Designing an antibody Fv against a bacterial acylphosphatase

A tyrosine on a loop of bacterial acylphosphatase marks this site, surrounded by side chains from both chains of an antibody Fv. Every structure and outcome here is a computed prediction, untested by experiment.

Target sequence: MTQQAKVLVFGRVQGVYFRYFTQKKAKALGVVGTVRNLPDGCVEIIAQADSAVLQAMLDWCHKGPITARVDRVEVTELTSDVSLLTFEII

Starting design: VH: EVQLVESGGGLVQPGGSLRLSCVASGFTFSDYFMNWVRQAPGKGLEWLSYIYPDGISAYYADSVKGRFTISRDNAKNSMYLQMNSLRAEDTAVYYCVRHTDLEIDGHFTVAFDSWGQGTLVTVSS VL: DIVMTQSPLSLPVTPGEPASISCRSSQSLLSNGYNVLDWYLQKPGQSPQLLIYLGSNRASGVPDRFSGSGSGTDFTLKISRVEAEDVGVYYCMQFVYLHTFGQGTRLEIK

The two are predicted to dock like this:
Amino acid sequence: MTQQAKVLVFGRVQGVYFRYFTQKKAKALGVVGTVRNLPDGCVEIIAQADSAVLQAMLDWCHKGPITARVDRVEVTELTSDVSLLTFEII
Amino acid sequence: EVQLVESGGGLVQPGGSLRLSCVASGFTFSDYFMNWVRQAPGKGLEWLSYIYPDGISAYYADSVKGRFTISRDNAKNSMYLQMNSLRAEDTAVYYCVRHTDLEIDGHFTVAFDSWGQGTLVTVSS
Amino acid sequence: DIVMTQSPLSLPVTPGEPASISCRSSQSLLSNGYNVLDWYLQKPGQSPQLLIYLGSNRASGVPDRFSGSGSGTDFTLKISRVEAEDVGVYYCMQFVYLHTFGQGTRLEIK
């Protein structure tokens, strides 16, 4: 079952390669969506995949790359978008 | 074979500007972070800046923030450093550096894996 | 700002003897259970090359006489038996936030 989530990642997560390694992990798992830095210092991820794959992506977001410190993750369910085909840094 | 070739160094007066270029070959340039690192004569290494593979973001050392701008043109396999408001302490050999990702125990990290030969910038009256 | 301090700055060594280089960080480099610190060697007339990544992992092709240790703020690079080809300047570099090199340690044969 395809699901979409908006994921907000808080901590020392900007300037530590977070967006790059999010894209790398997402592509390896088959997740589509986007990742971007927000002005408040958090990272926003839009992730879409079937339930098991999406959960694997969310589990990764709680850790991030070695260089990051993830303090908190907030997840909001969204409506799926069949037009998403890739995972992009925006 | 990975090659990184810097150019554009030379003599410039204090307060002047200079643009460095780095031409890459032997790898898919658009897949890699790129960096500038400098080494003043007889001194150690100083990291200056890096830029994301697609150019979306760049980061700078405090010593050059606001004066230097890193950029890239992936269609030309090239990276640039625009240096403005140059000072005597900017005199150095400037290296183009690729970093690649590494994986250990299922986790991602980075390392500087390829360096150019450098181009000399001299800031003097 | 993270400051990296190396000692000694100059290290003359007799071939076949051990060498030890210290690197101290002004802040902990521990992140996700890893020490986010690399060691580089710049041989005379050459560009730097990676020796050790994440504090203790030898890069490909690096002889096992090179080892890295330490944690948090204090790190050591050891060469168990120095060879003539080991001459150069050794740098530690943190990348917990951006990148900062130490001042370098010049290893010379005496």

HC and LC mark the antibody's heavy and light chain residues, numbered sequentially along each chain; residues without a prefix are the target's. At the start, the heavy chain covers that tyrosine, Tyr17, and the helix carrying Arg19, Tyr20, Phe21 and Lys24, while both chains meet the loop around Ile66. Each design modifies the working design, meaning the best so far.

1. Is HC Phe33Arg with HC Ile56Val worth synthesizing for tighter binding? Result: No, it is predicted to bind far worse. HC Phe33 in CDR-H1 originally lies against Tyr17 and Tyr20, and HC Ile56 in CDR-H2 against Ile89 and Ile90. The variant cannot be placed reliably, so its contacts are unknown. A charge between two aromatic rings may be costly, but neither replacement is tested alone.

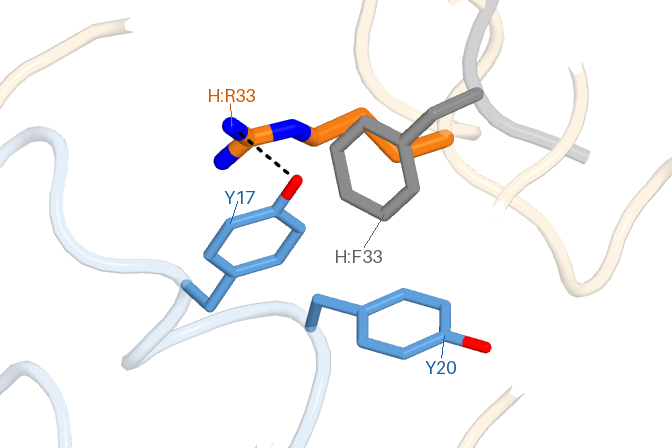
HC Phe33Arg is shown beside Tyr17 and Tyr20, with the old side chain gray, the new one orange and target residues blue. Each close-up shows one of several predicted models, with close polar atoms joined by dashes; the description keeps to bonds found in a majority of the models.

2. Do HC Phe108Tyr and LC Asn32Lys strengthen binding? Result: Yes, predicted binding strengthens, and both enter the working design. In CDR-H3, HC Tyr108 keeps its contacts with Phe21, Lys24 and the Ile66 backbone, and adds Lys25, Trp60 and Pro65. In CDR-L1, LC Lys32 shifts its packing from Ile66 to Lys63 and Pro65, and a backbone hydrogen bond from Ile66 to Lys63. Either change could account for the gain.

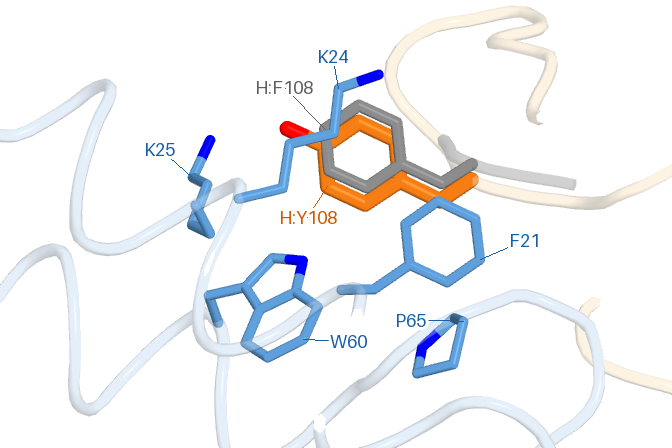
HC Phe108Tyr is shown with Phe21, Lys24, Lys25, Trp60 and Pro65.

3. In which direction does HC Tyr59Lys move binding? Result: Sharply downward, in the prediction. This CDR-H2 tyrosine rests on Gly15 and hydrogen-bonds to its backbone and to Arg19. Lysine only grazes Gly15 and Asn37, and its charge probably sits poorly near Arg19. HC Tyr50 also loses its bond to Gly15, and HC Ile56 leaves Ile89 and Ile90.

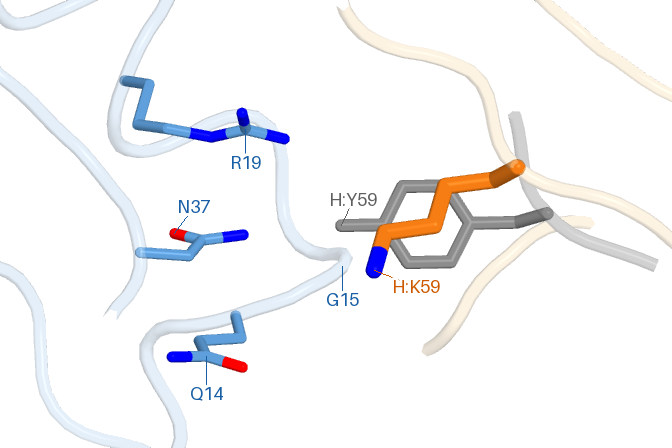
HC Tyr59Lys is shown with Gln14, Gly15, Arg19 and Asn37.

4. What consequence do HC Phe33Trp and HC Tyr52Phe have? Result: Predicted binding becomes much weaker. HC Trp33 still meets Tyr17 and Tyr20, and HC Phe52 in CDR-H2 still meets Arg19, Tyr20 and Ile89. LC His99 gains packing against Tyr17, but HC Ile56 loses Ile89 and Ile90. The larger ring or the missing hydroxyl may shift how CDR-H2 sits.

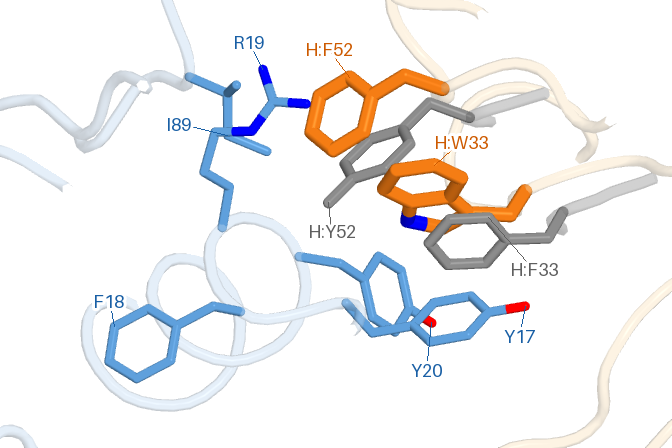
HC Phe33Trp and HC Tyr52Phe are shown with Tyr17, Arg19, Tyr20 and Ile89.

5. Is HC His107Gln with LC Lys32Asn worth making for tighter binding? Result: Yes, binding is predicted to improve, and both are carried forward. HC Gln107 in CDR-H3 touches Ile66 as histidine does. The restored LC Asn32 moves its packing back to Ile66 while keeping hydrogen bonds to the backbone of Lys63, Pro65 and Ala68. LC Ser31 gains a bond to Arg12. The credit cannot be divided between the replacements.

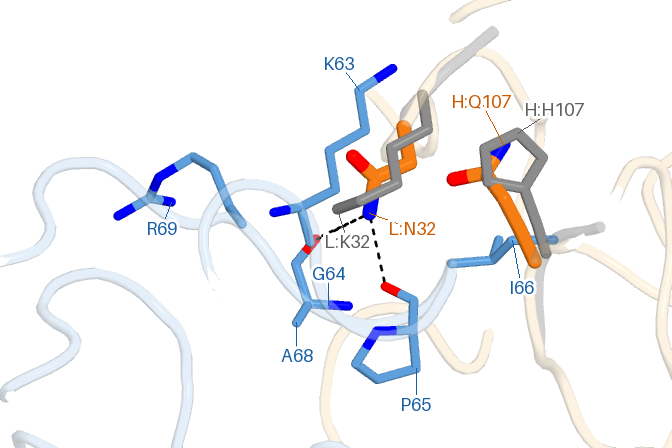
HC His107Gln and LC Lys32Asn are shown with Lys63, Pro65, Ile66 and Ala68.

6. Does HC Tyr52Ser strengthen binding? Result: No, computed binding gets far weaker. The tyrosine spans Arg19, Tyr20 and Ile89, whereas serine makes no lasting contact, presumably because it is too short. HC Ile56 also loses Ile89 and Ile90, and HC Tyr59 its bond to Arg19, suggesting that the ring supports its neighbors.

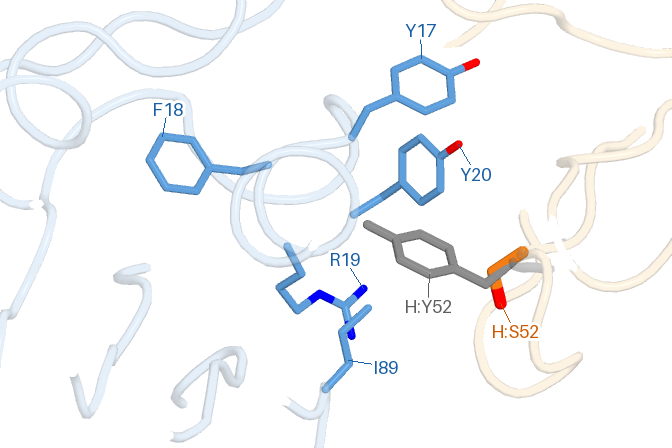
HC Tyr52Ser is shown with Tyr17, Arg19, Tyr20 and Ile89.

7. Which way does binding move with HC His99Trp? Result: Downward; modelled binding deteriorates. This CDR-H3 histidine both lies against Tyr17 and hydrogen-bonds to it. Tryptophan loses the bond and only brushes the tyrosine, so its bulk seems a poor substitute for a well-placed polar group.

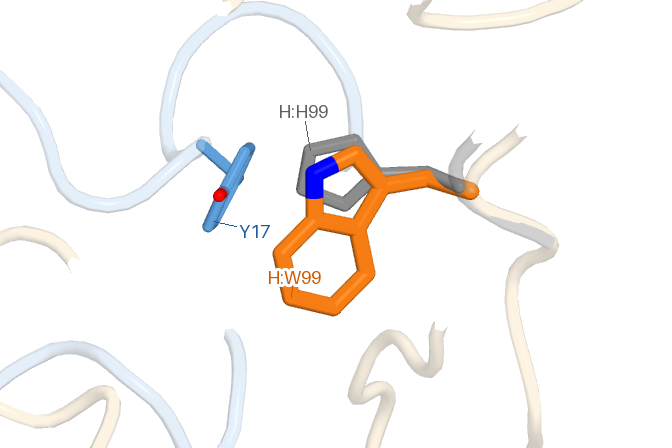
HC His99Trp is shown beside Tyr17.

8. What do HC Thr109Val and LC Phe95Ile do to binding? Result: It is predicted to become much weaker. HC Val109 in CDR-H3 keeps little of threonine's contact with Ile66, while LC Ile95 in CDR-L3 retains Thr67. HC His99 loses its bond to Tyr17 and HC Ile56 its packing, although new contacts form with Tyr20 and Gly64. The interface appears to shift, and either replacement could be responsible.

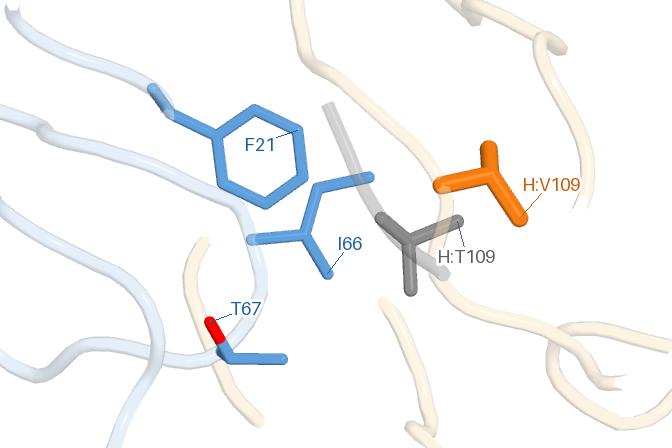
HC Thr109Val is shown with Phe21, Ile66 and Thr67.

9. Is HC Asp101Asn worth synthesizing for tighter binding? Result: No, it is expected to bind worse. Asparagine at this CDR-H3 position keeps the hydrogen bond to Tyr20 and the packing against Tyr20 and Phe21. Being neutral, it gives up the salt bridge to Lys24, which is the likely cost.

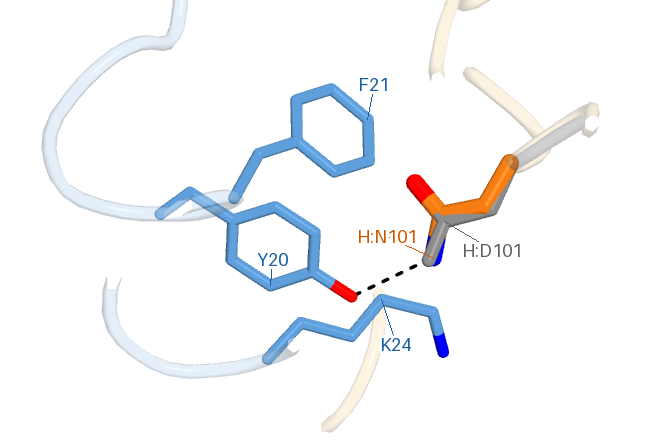
HC Asp101Asn is shown with Tyr20, Phe21 and Lys24.

10. Does HC His99Asp strengthen binding? Result: Yes, predicted binding strengthens, and the replacement joins the working design. Aspartate gives up packing against Tyr17 but keeps the hydrogen bond, and HC Tyr108 picks up contact with Pro65. A compact carboxylate may accept the tyrosine's hydroxyl bond better than histidine, which also fits the poor result with tryptophan.

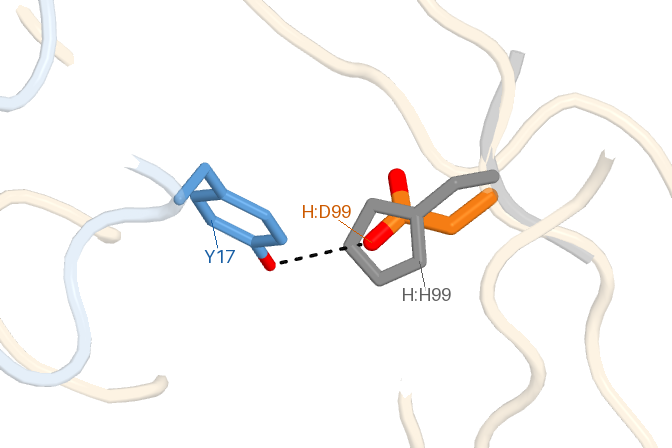
HC His99Asp is shown beside Tyr17.

11. In which direction do HC Asp99His and HC Tyr108Phe move binding? Result: Downward, in the prediction. Both restore starting residues. HC His99 bonds to Tyr17 and regains packing there, while HC Phe108 loses Lys25, Trp60 and Pro65. Design 10 suggests that removing the aspartate contributes; the share due to HC Tyr108Phe is unknown.

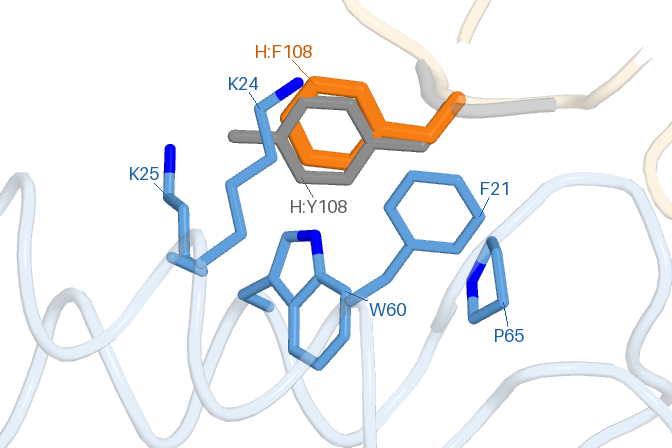
HC Tyr108Phe is shown with Phe21, Lys24, Lys25, Trp60 and Pro65.

12. What consequence do HC Phe33Leu and LC Tyr34Trp have? Result: Computed binding becomes far weaker. HC Leu33 still reaches Tyr17 and Tyr20, and LC Trp34 in CDR-L1 still reaches Ile66. The backbone of HC Asp31 gains a bond to Tyr20, but HC Ile56 loses Ile89 and Ile90, and HC Tyr59 a bond to Asn37. Either new shape may displace CDR-H2.

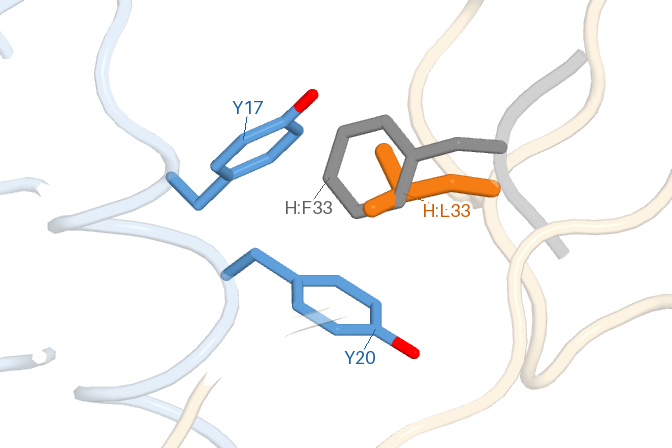
HC Phe33Leu is shown beside Tyr17 and Tyr20.

13. Is LC Tyr34Phe worth making for tighter binding? Result: Probably not; predicted binding looks unchanged, and the working design keeps tyrosine. Either ring rests against Ile66, so the hydroxyl seems dispensable. LC Asn32 gains a bond to the Ile66 backbone without evident benefit.

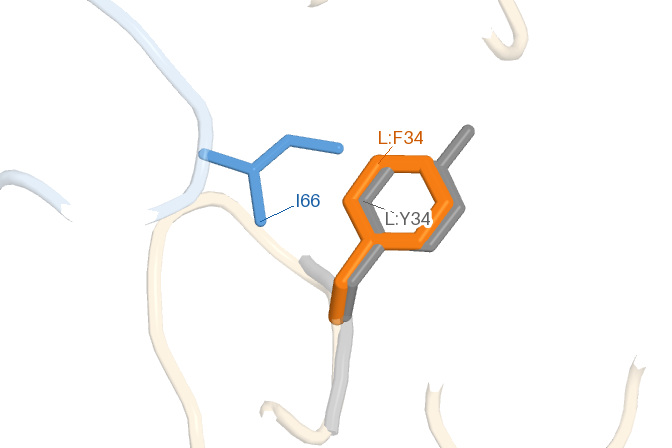
LC Tyr34Phe is shown beside Ile66.

14. Do HC Tyr52Phe and HC Tyr59Trp strengthen binding? Result: No, modelled binding gets weaker. HC Phe52 retains Arg19, Tyr20 and Ile89. HC Trp59 stays against Gly15 but loses the hydrogen bonds to Arg19, Asn37 and the Gly15 backbone. That loss is a plausible cause, in line with design 3, though HC Tyr52Phe may contribute.

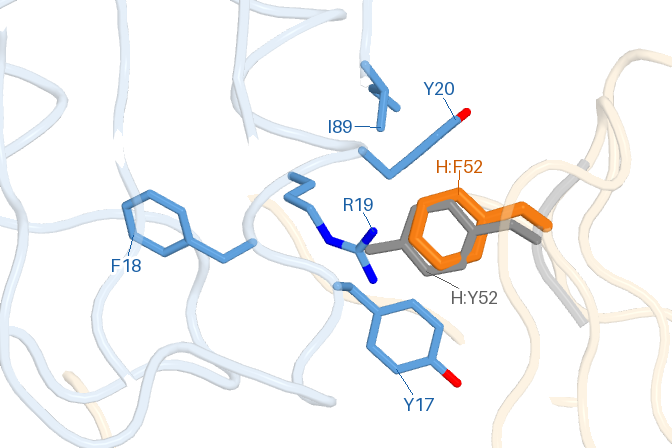
HC Tyr52Phe is shown with Tyr17, Arg19, Tyr20 and Ile89.

15. Which way does binding move with HC Tyr108Ser and HC Thr109Ser? Result: Neither way; predicted binding is about the same, and the pair is not kept. HC Ser108 retains only Phe21 and the backbone-to-backbone bond with Ile66, while HC Ser109 still touches Ile66. LC Asn32 trades a backbone bond at Lys63 for one at Ile66. The contacts do not explain why losing so much packing costs so little.

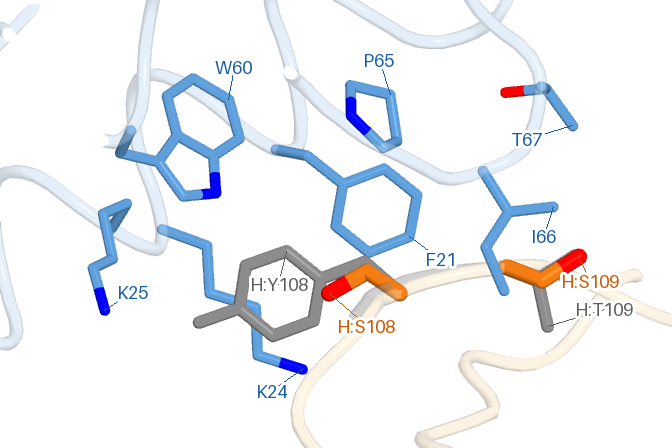
HC Tyr108Ser and HC Thr109Ser are shown with Phe21, Lys24, Trp60, Pro65 and Ile66.

The best overall is design 10, predicted to bind far better than the start. It carries HC His99Asp, HC His107Gln and HC Phe108Tyr, with the original light chain.

Final design: VH: EVQLVESGGGLVQPGGSLRLSCVASGFTFSDYFMNWVRQAPGKGLEWLSYIYPDGISAYYADSVKGRFTISRDNAKNSMYLQMNSLRAEDTAVYYCVRDTDLEIDGQYTVAFDSWGQGTLVTVSS VL: DIVMTQSPLSLPVTPGEPASISCRSSQSLLSNGYNVLDWYLQKPGQSPQLLIYLGSNRASGVPDRFSGSGSGTDFTLKISRVEAEDVGVYYCMQFVYLHTFGQGTRLEIK

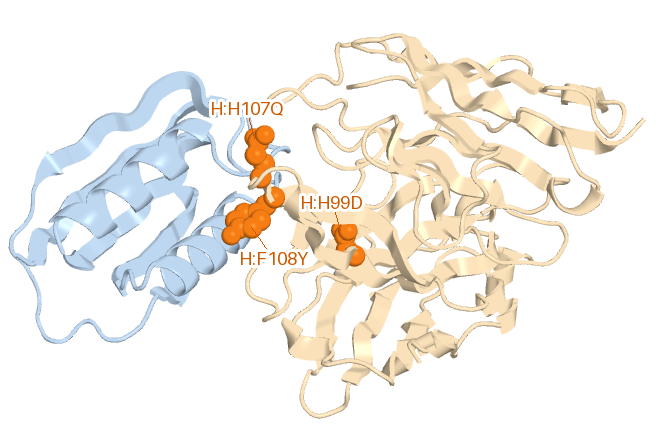
The final complex is shown with the target pale blue, the binder pale orange and side chains that differ from the start as orange spheres.

What does this target want from a binder? The predictions favor a compact hydrogen-bond acceptor at HC 99 for Tyr17, a negative charge at HC 101 for Lys24, a tyrosine at HC 52 across Arg19, Tyr20 and Ile89, and another at HC 59 bonding to Gly15, Arg19 and Asn37. They also favor keeping HC Phe33, although it is only replaced in pairs. Around Ile66, they favor packing and backbone hydrogen bonds but allow more variety, including phenylalanine at LC 34 and paired serines at HC 108 and HC 109.

The predictions argue against bulk at HC 99, a neutral amide at HC 101, a short side chain at HC 52 and a positive charge at HC 59. They also caution against changes that pull HC Ile56 from Ile89 and Ile90, a loss that accompanies every large predicted drop for which a structure can be read.